The target is a HIT family diadenosine tetraphosphate hydrolase from Actinomycetes.

Target sequence: MSESETGRDTEGPGGTNGTESASETLFERIIAREIPADIVYETDTTLAFRDISPQASTHVLVVPKARHRTVADLAAADPGLLAEVVATAAKVAELEGLHDGYRIVFNTGPDAGQTVFHVHAHVLGGEQLGHFGRSSQ

Starting minibinder sequence: SLRRILEKIKETGELIKKIEDPEIRRNAALKFIKSVEKYRDEINGNYIIYYALAFIADYLSEEELRKVIKKNFKNLSDEDADRKIDVLRRLARR

Computed backbone of the complex, before any changes:
Amino acid sequence: MSESETGRDTEGPGGTNGTESASETLFERIIAREIPADIVYETDTTLAFRDISPQASTHVLVVPKARHRTVADLAAADPGLLAEVVATAAKVAELEGLHDGYRIVFNTGPDAGQTVFHVHAHVLGGEQLGHFGRSSQ
Amino acid sequence: SLRRILEKIKETGELIKKIEDPEIRRNAALKFIKSVEKYRDEINGNYIIYYALAFIADYLSEEELRKVIKKNFKNLSDEDADRKIDVLRRLARR
């Protein structure tokens, strides 16, 4: 019944070219504590929680509490908050004992694997990380 | 849509919590999770299943819950699975 007007706009073939919905994403609900998460660290403006399907020994997601869809959008709108996200990612790496290295990744758009359009940094580490960007055949 | 799926899961999960008979409630929880597992291979399917578990995890034995978790979440160490069970049960008790 309550199909929003935004549902119509998302019916394009394979695309995300529709009008952005005002609906909360999964990550707004995690920030609000409506959806459970294993929280690692939190500041006034950022939240860090473990990915529920980790791709490395340490796989933590870091989000700004304010919603921005992509890292490019965040950088343009609030570069200070982007710096805080990166600082939180570095703090997470410290708390996780990643002294020999870690990777901070922002995925932008479907080709990069972004499925939640609330910007998030992946903190990956705790093991030797493999090649970047290409999957094995 | 994802919003609609999550709203439906919340409605069903809250109804299951209201069941007083523990065995009926457990059976309802098992059927609920089985129905939600159809989303396993979809984008955001892991979050959908996790959200559903957060309503009813306390009505399953640890062995049942671990089986569901291992089936639906890849690459979990035993420690990751233990942590997930603890978090989900704490949330379900709310």
């Amino acid at each position: 019944m309550s199909e929003s007007e935004t549902g119509r706009d998302t019916e394009g073939p394979g695309g995300t070219n529709g009008t952005e919905s005002a609906s909360e994403t999964l990550f707004e609900r995690i920030i609000a504590r409506e959806i459970p998460a294993d929280i690692v660290y939190e500041t006034d403006t950022t939240l860090a929680f473990r990915d529920i399907s980790p791709q490395a020994s340490t796989h933590v997601l870091v989000v700004p509490k304010a919603r921005h869809r992509t890292v490019a959008d965040l950088a343009a709108a609030d570069p200070g908050l982007l710096a805080e996200v990166v600082a939180t990612a570095a703090k997470v790496a410290e708390l996780e004992g990643l002294h020999d290295g870690y990777r901070i990744v922002f995925n932008t758009g479907p080709d990069a694997g972004q499925t939640v359009f609330h910007v998030h940094a992946h903190v990956l580490g705790g093991e030797q990380l493999g090649h970047f960007g290409r999957s094995s055949q | 849509s994802l919003r609609r799926i999550l709203e439906k899961i919340k409605e069903t999960g809250e109804l299951i919590k209201k069941i007083e008979d523990p065995e009926i409630r457990r059976n309802a929880a098992l059927k609920f999770i089985k129905s939600v597992e159809k989303y396993r291979d979809e984008i955001n399917g892991n979050y959908i299943i996790y959200y559903a578990l957060a309503f009813i995890a306390d009505y399953l034995s640890e062995e049942e819950l671990r089986k569901v978790i291992k089936k639906n979440f890849k690459n979990l160490s035993d420690e990751d699975a233990d942590r997930k069970i603890d978090v989900l049960r704490r949330l379900a008790r709310r």

Every structure and every effect on binding described here is a computed prediction rather than a measurement.

## Candidate 1: N44->R and R94->K

The binder is changed by N44->R and R94->K, and what follows is a predicted impairment of binding. In the starting design, binder loop residue N44 rests against target L26, while R94, at the binder's C-terminus, has no lasting contact with the target. The candidate cannot be placed reliably on the target, so its new contacts are unknown. A long, charged arginine may be a poor neighbour for leucine, although the two substitutions are not tested separately. The starting sequence remains the working design.

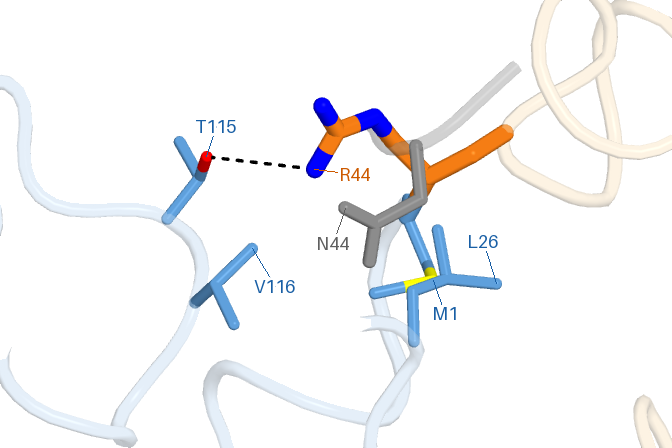
N44->R near target L26, T115 and V116, with the old side chain gray, the new one orange and target residues blue. The close-ups each come from a single predicted structure, whose polar contacts are dashed; only those that persist from model to model count as bonds in the text.

## Candidate 2: Y50->D

Versus the working design, Y50->D is predicted to bind worse. Y50, in binder helix 3, lies against target P36 and I52, and with aspartate there no dependable binding arrangement emerges. The likely difficulty is that a short, negatively charged side chain covers these nonpolar residues poorly and is costly to take out of water. The substitution is dropped.

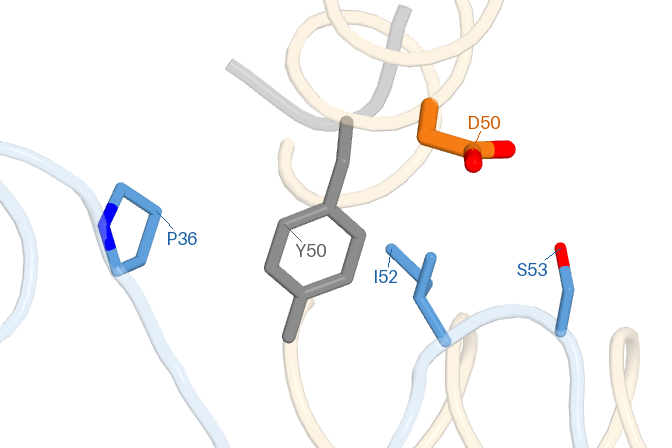
Y50->D beside target P36, I52 and S53.

## Candidate 3: Y47->V

In summary, Y47->V is a predicted setback. From binder helix 3, Y47 reaches a hydrophobic cluster formed by target L26, F27, I30 and I52. With valine, the binder's position becomes uncertain. Valine is also hydrophobic, but it is short and branches close to the backbone, so it probably cannot span the surface that the aromatic ring covers. The working design keeps Y47.

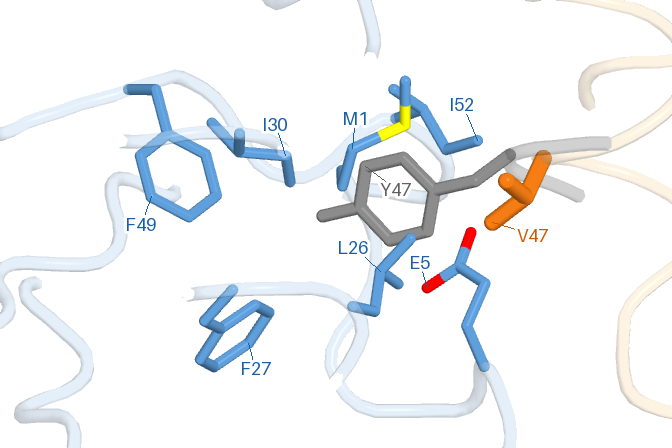
Y47->V among target L26, F27, I30, F49 and I52.

## Candidate 4: I43->P

For I43->P, the predicted binding is unchanged relative to the working design. Binder loop residue I43 leans on target T115, whereas proline makes no persistent contact. Losing this interaction at no apparent cost suggests that it contributes little, and that the loop accepts proline's restricted backbone. With nothing gained, I43 stays.

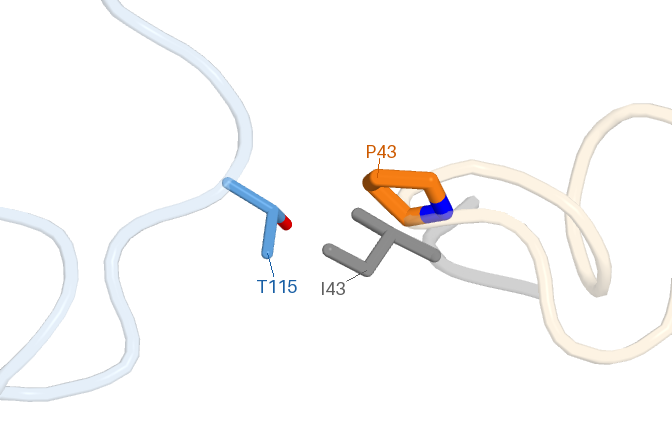
I43->P next to target T115.

## Candidate 5: Y50->F and Y51->F

For the candidate combining Y50->F and Y51->F, the computed verdict is detrimental. In the working design, binder Y50 contacts target P36 and I52, and binder Y51 contacts target I35 and P36. Phenylalanine keeps each ring and removes only its hydroxyl, yet no convincing complex is found. Polar groups may be useful on this part of helix 3, but the original contacts do not explain the loss, and neither substitution can be blamed alone. Both are discarded.

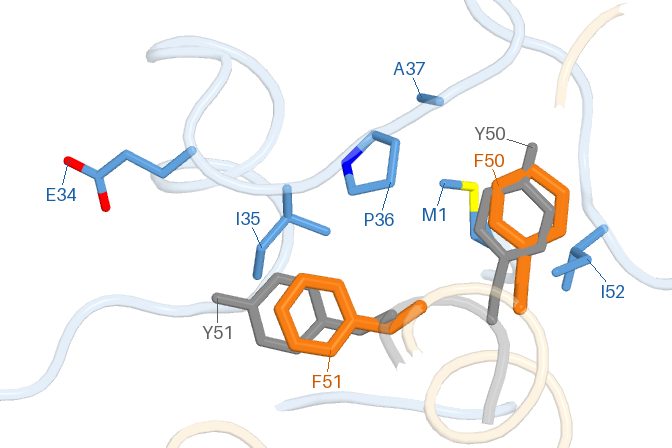
Y50->F and Y51->F near target E34, I35, P36, A37 and I52.

## Candidate 6: N46->L

The binder receives N46->L, and a large enhancement of predicted binding follows. N46, in binder helix 3, touches target I52 and forms a hydrogen bond with target S53. Leucine gives up that bond and keeps the contact with I52, while binder Y51 gains a contact with target E34.

A plausible reading is that a nonpolar partner for I52 is worth more than the hydrogen bond. Polar groups must shed water before they can pair, so such bonds often bring little net benefit. N46->L enters the working design.

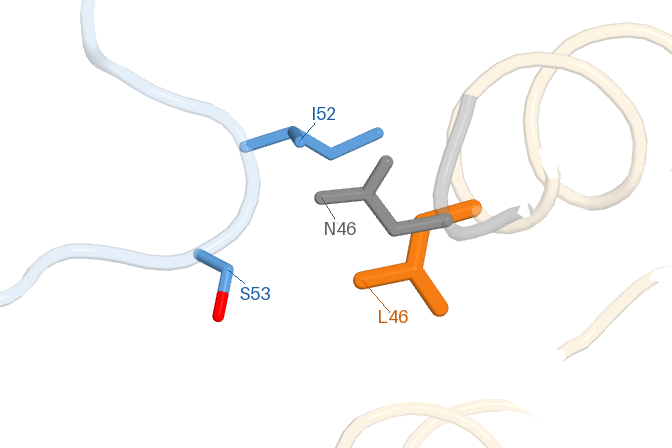
N46->L beside target I52 and S53.

## Candidate 7: I43->S and D80->A

Compared with the updated working design, I43->S with D80->A is expected to bind worse. Serine loses the contact that binder I43 makes with target T115. In binder helix 5, alanine loses the glancing contact of D80 with target P54, and the binder as a whole shifts. Since I43->P loses the T115 contact without harm, that loss alone is an unlikely explanation. A more flexible loop or the removal of the aspartate could be responsible. Neither substitution is kept.

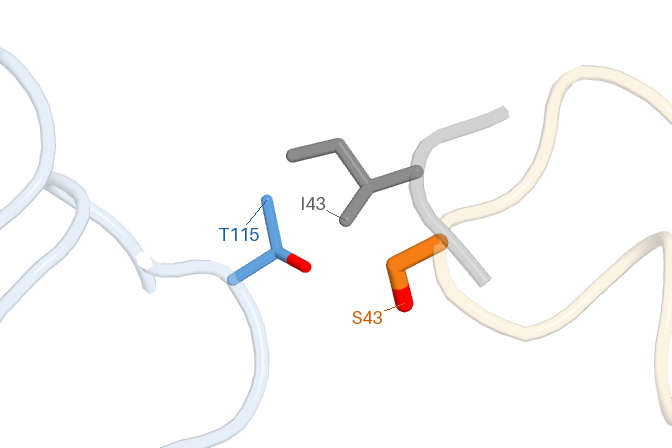
I43->S next to target T115.

## Candidate 8: K84->I

The prediction for K84->I amounts to a major setback. K84, in binder helix 5, lies along target I52 and makes a hydrogen bond to its backbone. The isoleucine variant has no well-defined placement on the target. Its side chain lacks both lysine's reach and its hydrogen bond donor, and either could matter. A position near a hydrophobic target residue does not necessarily benefit from becoming more hydrophobic. K84 is retained.

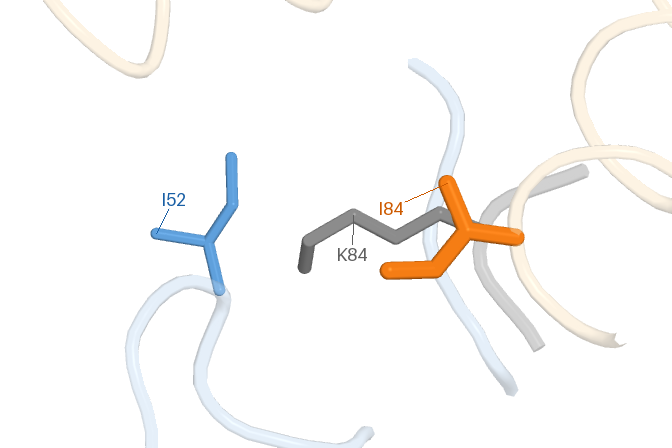
K84->I near target I52, with the variant overlaid on the earlier design's pose.

## Candidate 9: L88->F

With L88->F, modelled binding is greatly weakened relative to the working design. L88, also in binder helix 5, only grazes target P36, yet replacing it leaves the arrangement of the complex in doubt. So faint a contact does not account for so large an effect. One possibility is that the rigid ring crowds nearby binder side chains and disturbs the binding face. Leucine stays.

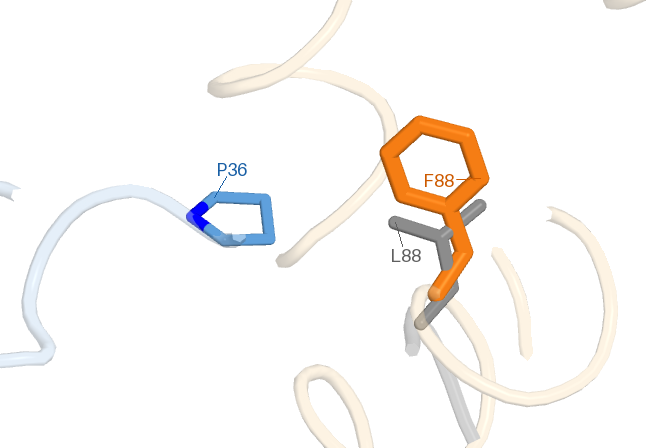
L88->F near target P36, with the variant superimposed on the earlier design's pose.

## Candidate 10: L91->F

The computed verdict on L91->F is strongly beneficial. In binder helix 5, L91 contacts only target P36, whereas phenylalanine extends along the target loop over E34, I35 and P36. Binder Y51 meanwhile loses its contact with E34.

Aromatic rings pack well against proline and flat stretches of backbone, so the broader coverage probably explains the gain. The same exchange has opposite effects at binder positions 88 and 91, which shows how much the surroundings matter. L91->F joins N46->L in the working design.

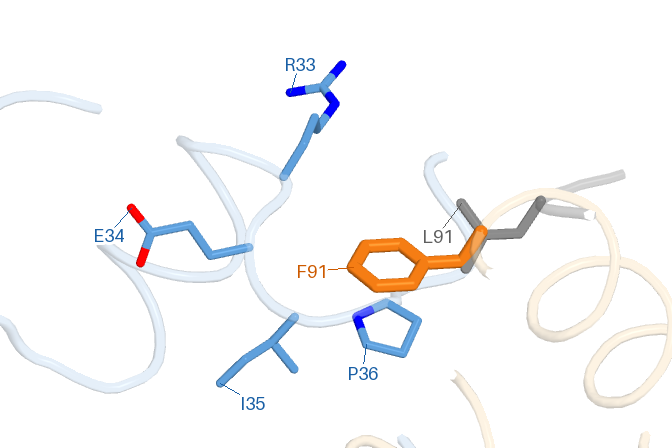
L91->F alongside target R33, E34, I35 and P36.

## Candidate 11: R3->Y and L88->Y

Changing the binder by R3->Y and L88->Y brings a severe predicted impairment. R3, in binder helix 1, only brushes target R29. Tyrosine there contacts target S23, E24 and R29 and forms hydrogen bonds to the backbone of target E24 and T25. However, binder Y88 loses leucine's light touch on target P36, the binder moves, and its L6 separates from target R29.

New contacts in one place do not guarantee a better interface overall. Given the result for L88->F, an aromatic ring at position 88 is the likelier cause, though the effect of R3->Y alone is unknown. Both substitutions are set aside.

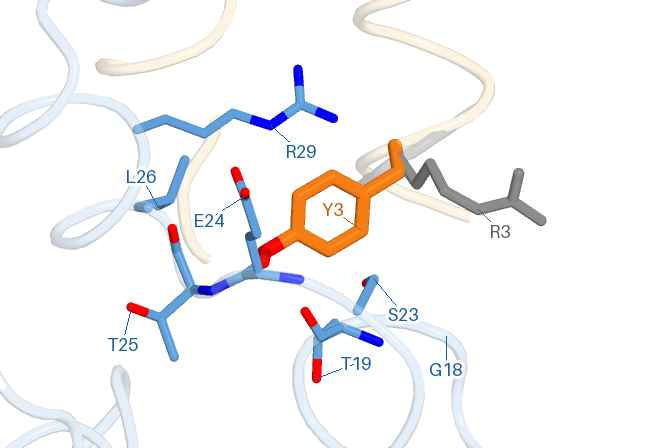
R3->Y near target S23, E24, T25, L26 and R29.

## Candidate 12: Y50->Q and A81->V

Against the working design, Y50->Q with A81->V is predicted to bind better. Binder Y50 rests on target P36 and I52; glutamine keeps the I52 contact and makes a hydrogen bond to the backbone of P36. Position 81, in binder helix 5, has no consistent target contact with either side chain. Elsewhere, binder N75 gains a hydrogen bond to the backbone of target P54, and binder R83 recovers the salt bridge with target D38 seen in the starting design. Binder K84 loses its hydrogen bond to target I52.

Glutamine is neutral and longer than the aspartate tried earlier, which may let it reach the backbone while still covering I52. An indirect contribution from valine cannot be excluded. Both substitutions are carried forward.

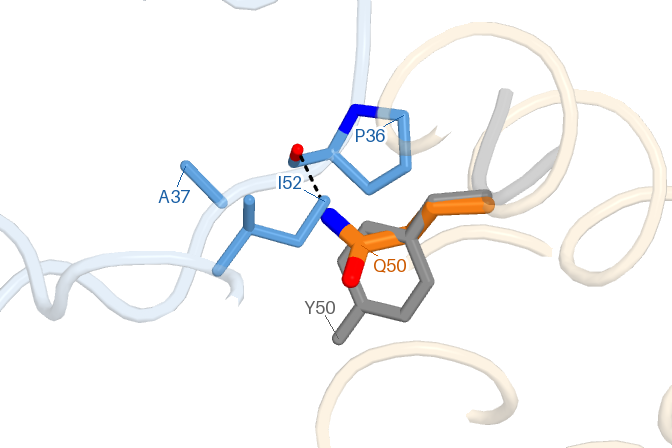
Y50->Q beside target P36, A37 and I52.

## Candidate 13: L46->F and L76->F

Taken together, L46->F and L76->F are a predicted setback. Binder F46 keeps leucine's contact with target I52 and adds target S53. In a binder loop, F76 sits against target P54 just as leucine does, and binder Q50 gains packing against target P36. These contacts offer no clear reason for the decline, though one or both rings may fit less comfortably than leucine. The working design keeps both leucines.

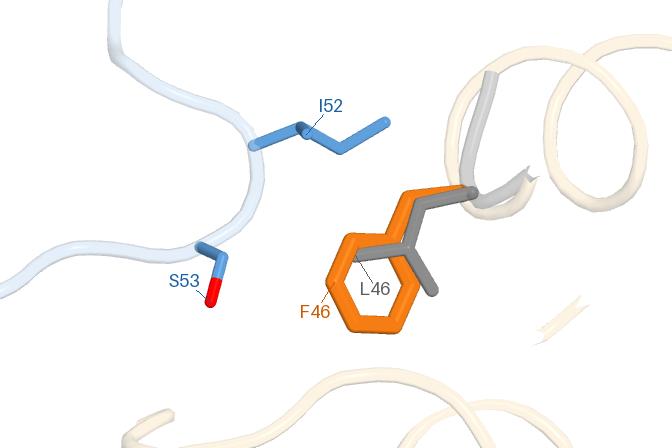
L46->F beside target I52 and S53.

## Candidate 14: Y47->L

For Y47->L, computed binding is weakened relative to the working design. Binder Y47 now contacts target L26, I30 and I52. Leucine keeps L26 and picks up target I35, but lets go of I30 and I52. The binder also changes position, and its L6 leaves target R29. Together with Y47->V, this suggests that the site needs tyrosine's size and shape, and that hydrophobicity alone is insufficient. Y47 remains.

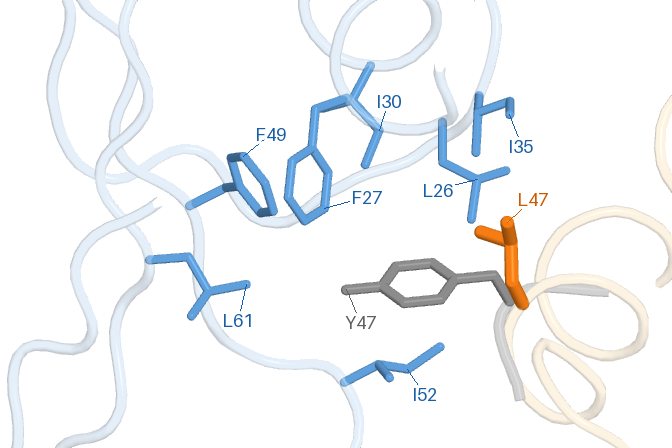
Y47->L among target L26, F27, I30, I35 and I52.

## Candidate 15: L2->V

The verdict on L2->V is that it is inconsequential for predicted binding. Near the start of binder helix 1, L2 makes only marginal contact with target R29, and valine makes a similarly faint one with target L26. Binder N44 also comes to rest against L26, without net benefit. Position 2 appears peripheral enough to accept either side chain, and the working design is unchanged.

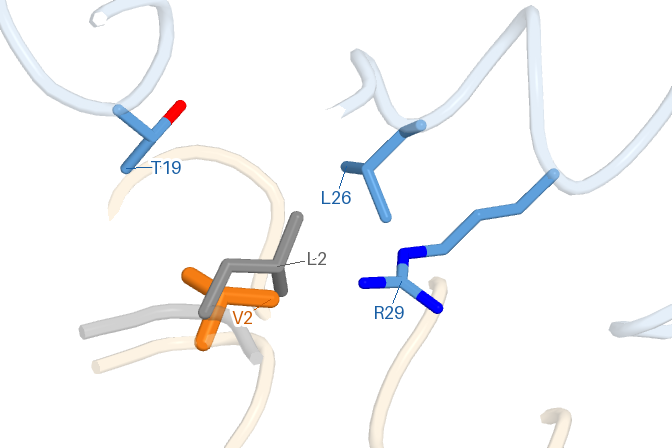
L2->V near target T19, L26 and R29.

## Candidate 16: Q50->A

The binder is changed by Q50->A, and the expected result is impaired binding. Alanine cannot make glutamine's hydrogen bond to the backbone of target P36, and it scarcely reaches P36 or target I52. New contacts form between binder Y47 and target I35, binder L88 and target P36, and binder F91 and target R33, but they do not compensate. Because binder V81 is present in both designs, this comparison supports a contribution from the glutamine side chain itself. Q50 is kept.

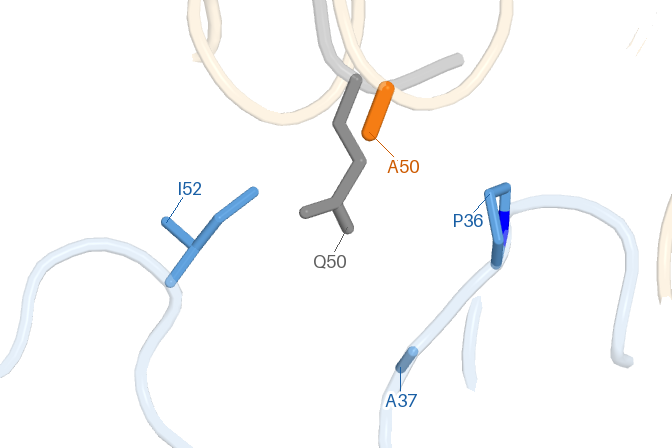
Q50->A beside target P36, A37 and I52.

## The final design

The best design overall carries N46->L, Y50->Q, A81->V and L91->F. It is predicted to bind far better than the starting design, and its interface is modelled with confidence.

Final sequence: SLRRILEKIKETGELIKKIEDPEIRRNAALKFIKSVEKYRDEINGLYIIQYALAFIADYLSEEELRKVIKKNFKNLSDEDVDRKIDVLRRFARR

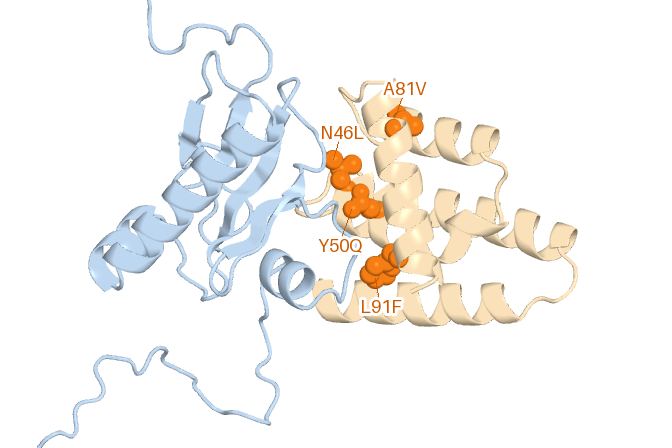
The whole final complex, with the target pale blue, the binder pale orange and the side chains that differ from the start as orange spheres.

## What this target wants from a binder

The predictions favor a binder whose helix 3 covers the nonpolar surface formed by target L26, I30, I35, P36 and I52. On that helix, they prefer leucine at position 46 against I52 and a large aromatic residue, tyrosine, at 47 across L26, I30 and I52. Position 50 does best with glutamine, which combines packing with a hydrogen bond to the P36 backbone, while binder Y51 covers I35 and P36.

On binder helix 5, the predictions favor phenylalanine at 91 over target E34 to P36, with lysine kept at 84 and leucine at 88. Binder R83 pairs with target D38 despite lying against the like-charged target R50, and binder V87 contacts target A37 and D38. Binder L6 meets target R29, binder F73 meets target I52, and binder N75 and L76 engage target P54, although none of these supporting positions is tested on its own.

The predictions argue against smaller aliphatic residues at binder position 47, aspartate or alanine at 50, isoleucine at 84 and aromatic rings at 88. Paired phenylalanines at 50 and 51, or at 46 and 76, also fare worse, while the single substitutions at peripheral positions 2 and 43 make little difference. Overall, they favor side chains whose size and polarity match the surface around target P36 and I52 over simply adding bulk or contacts.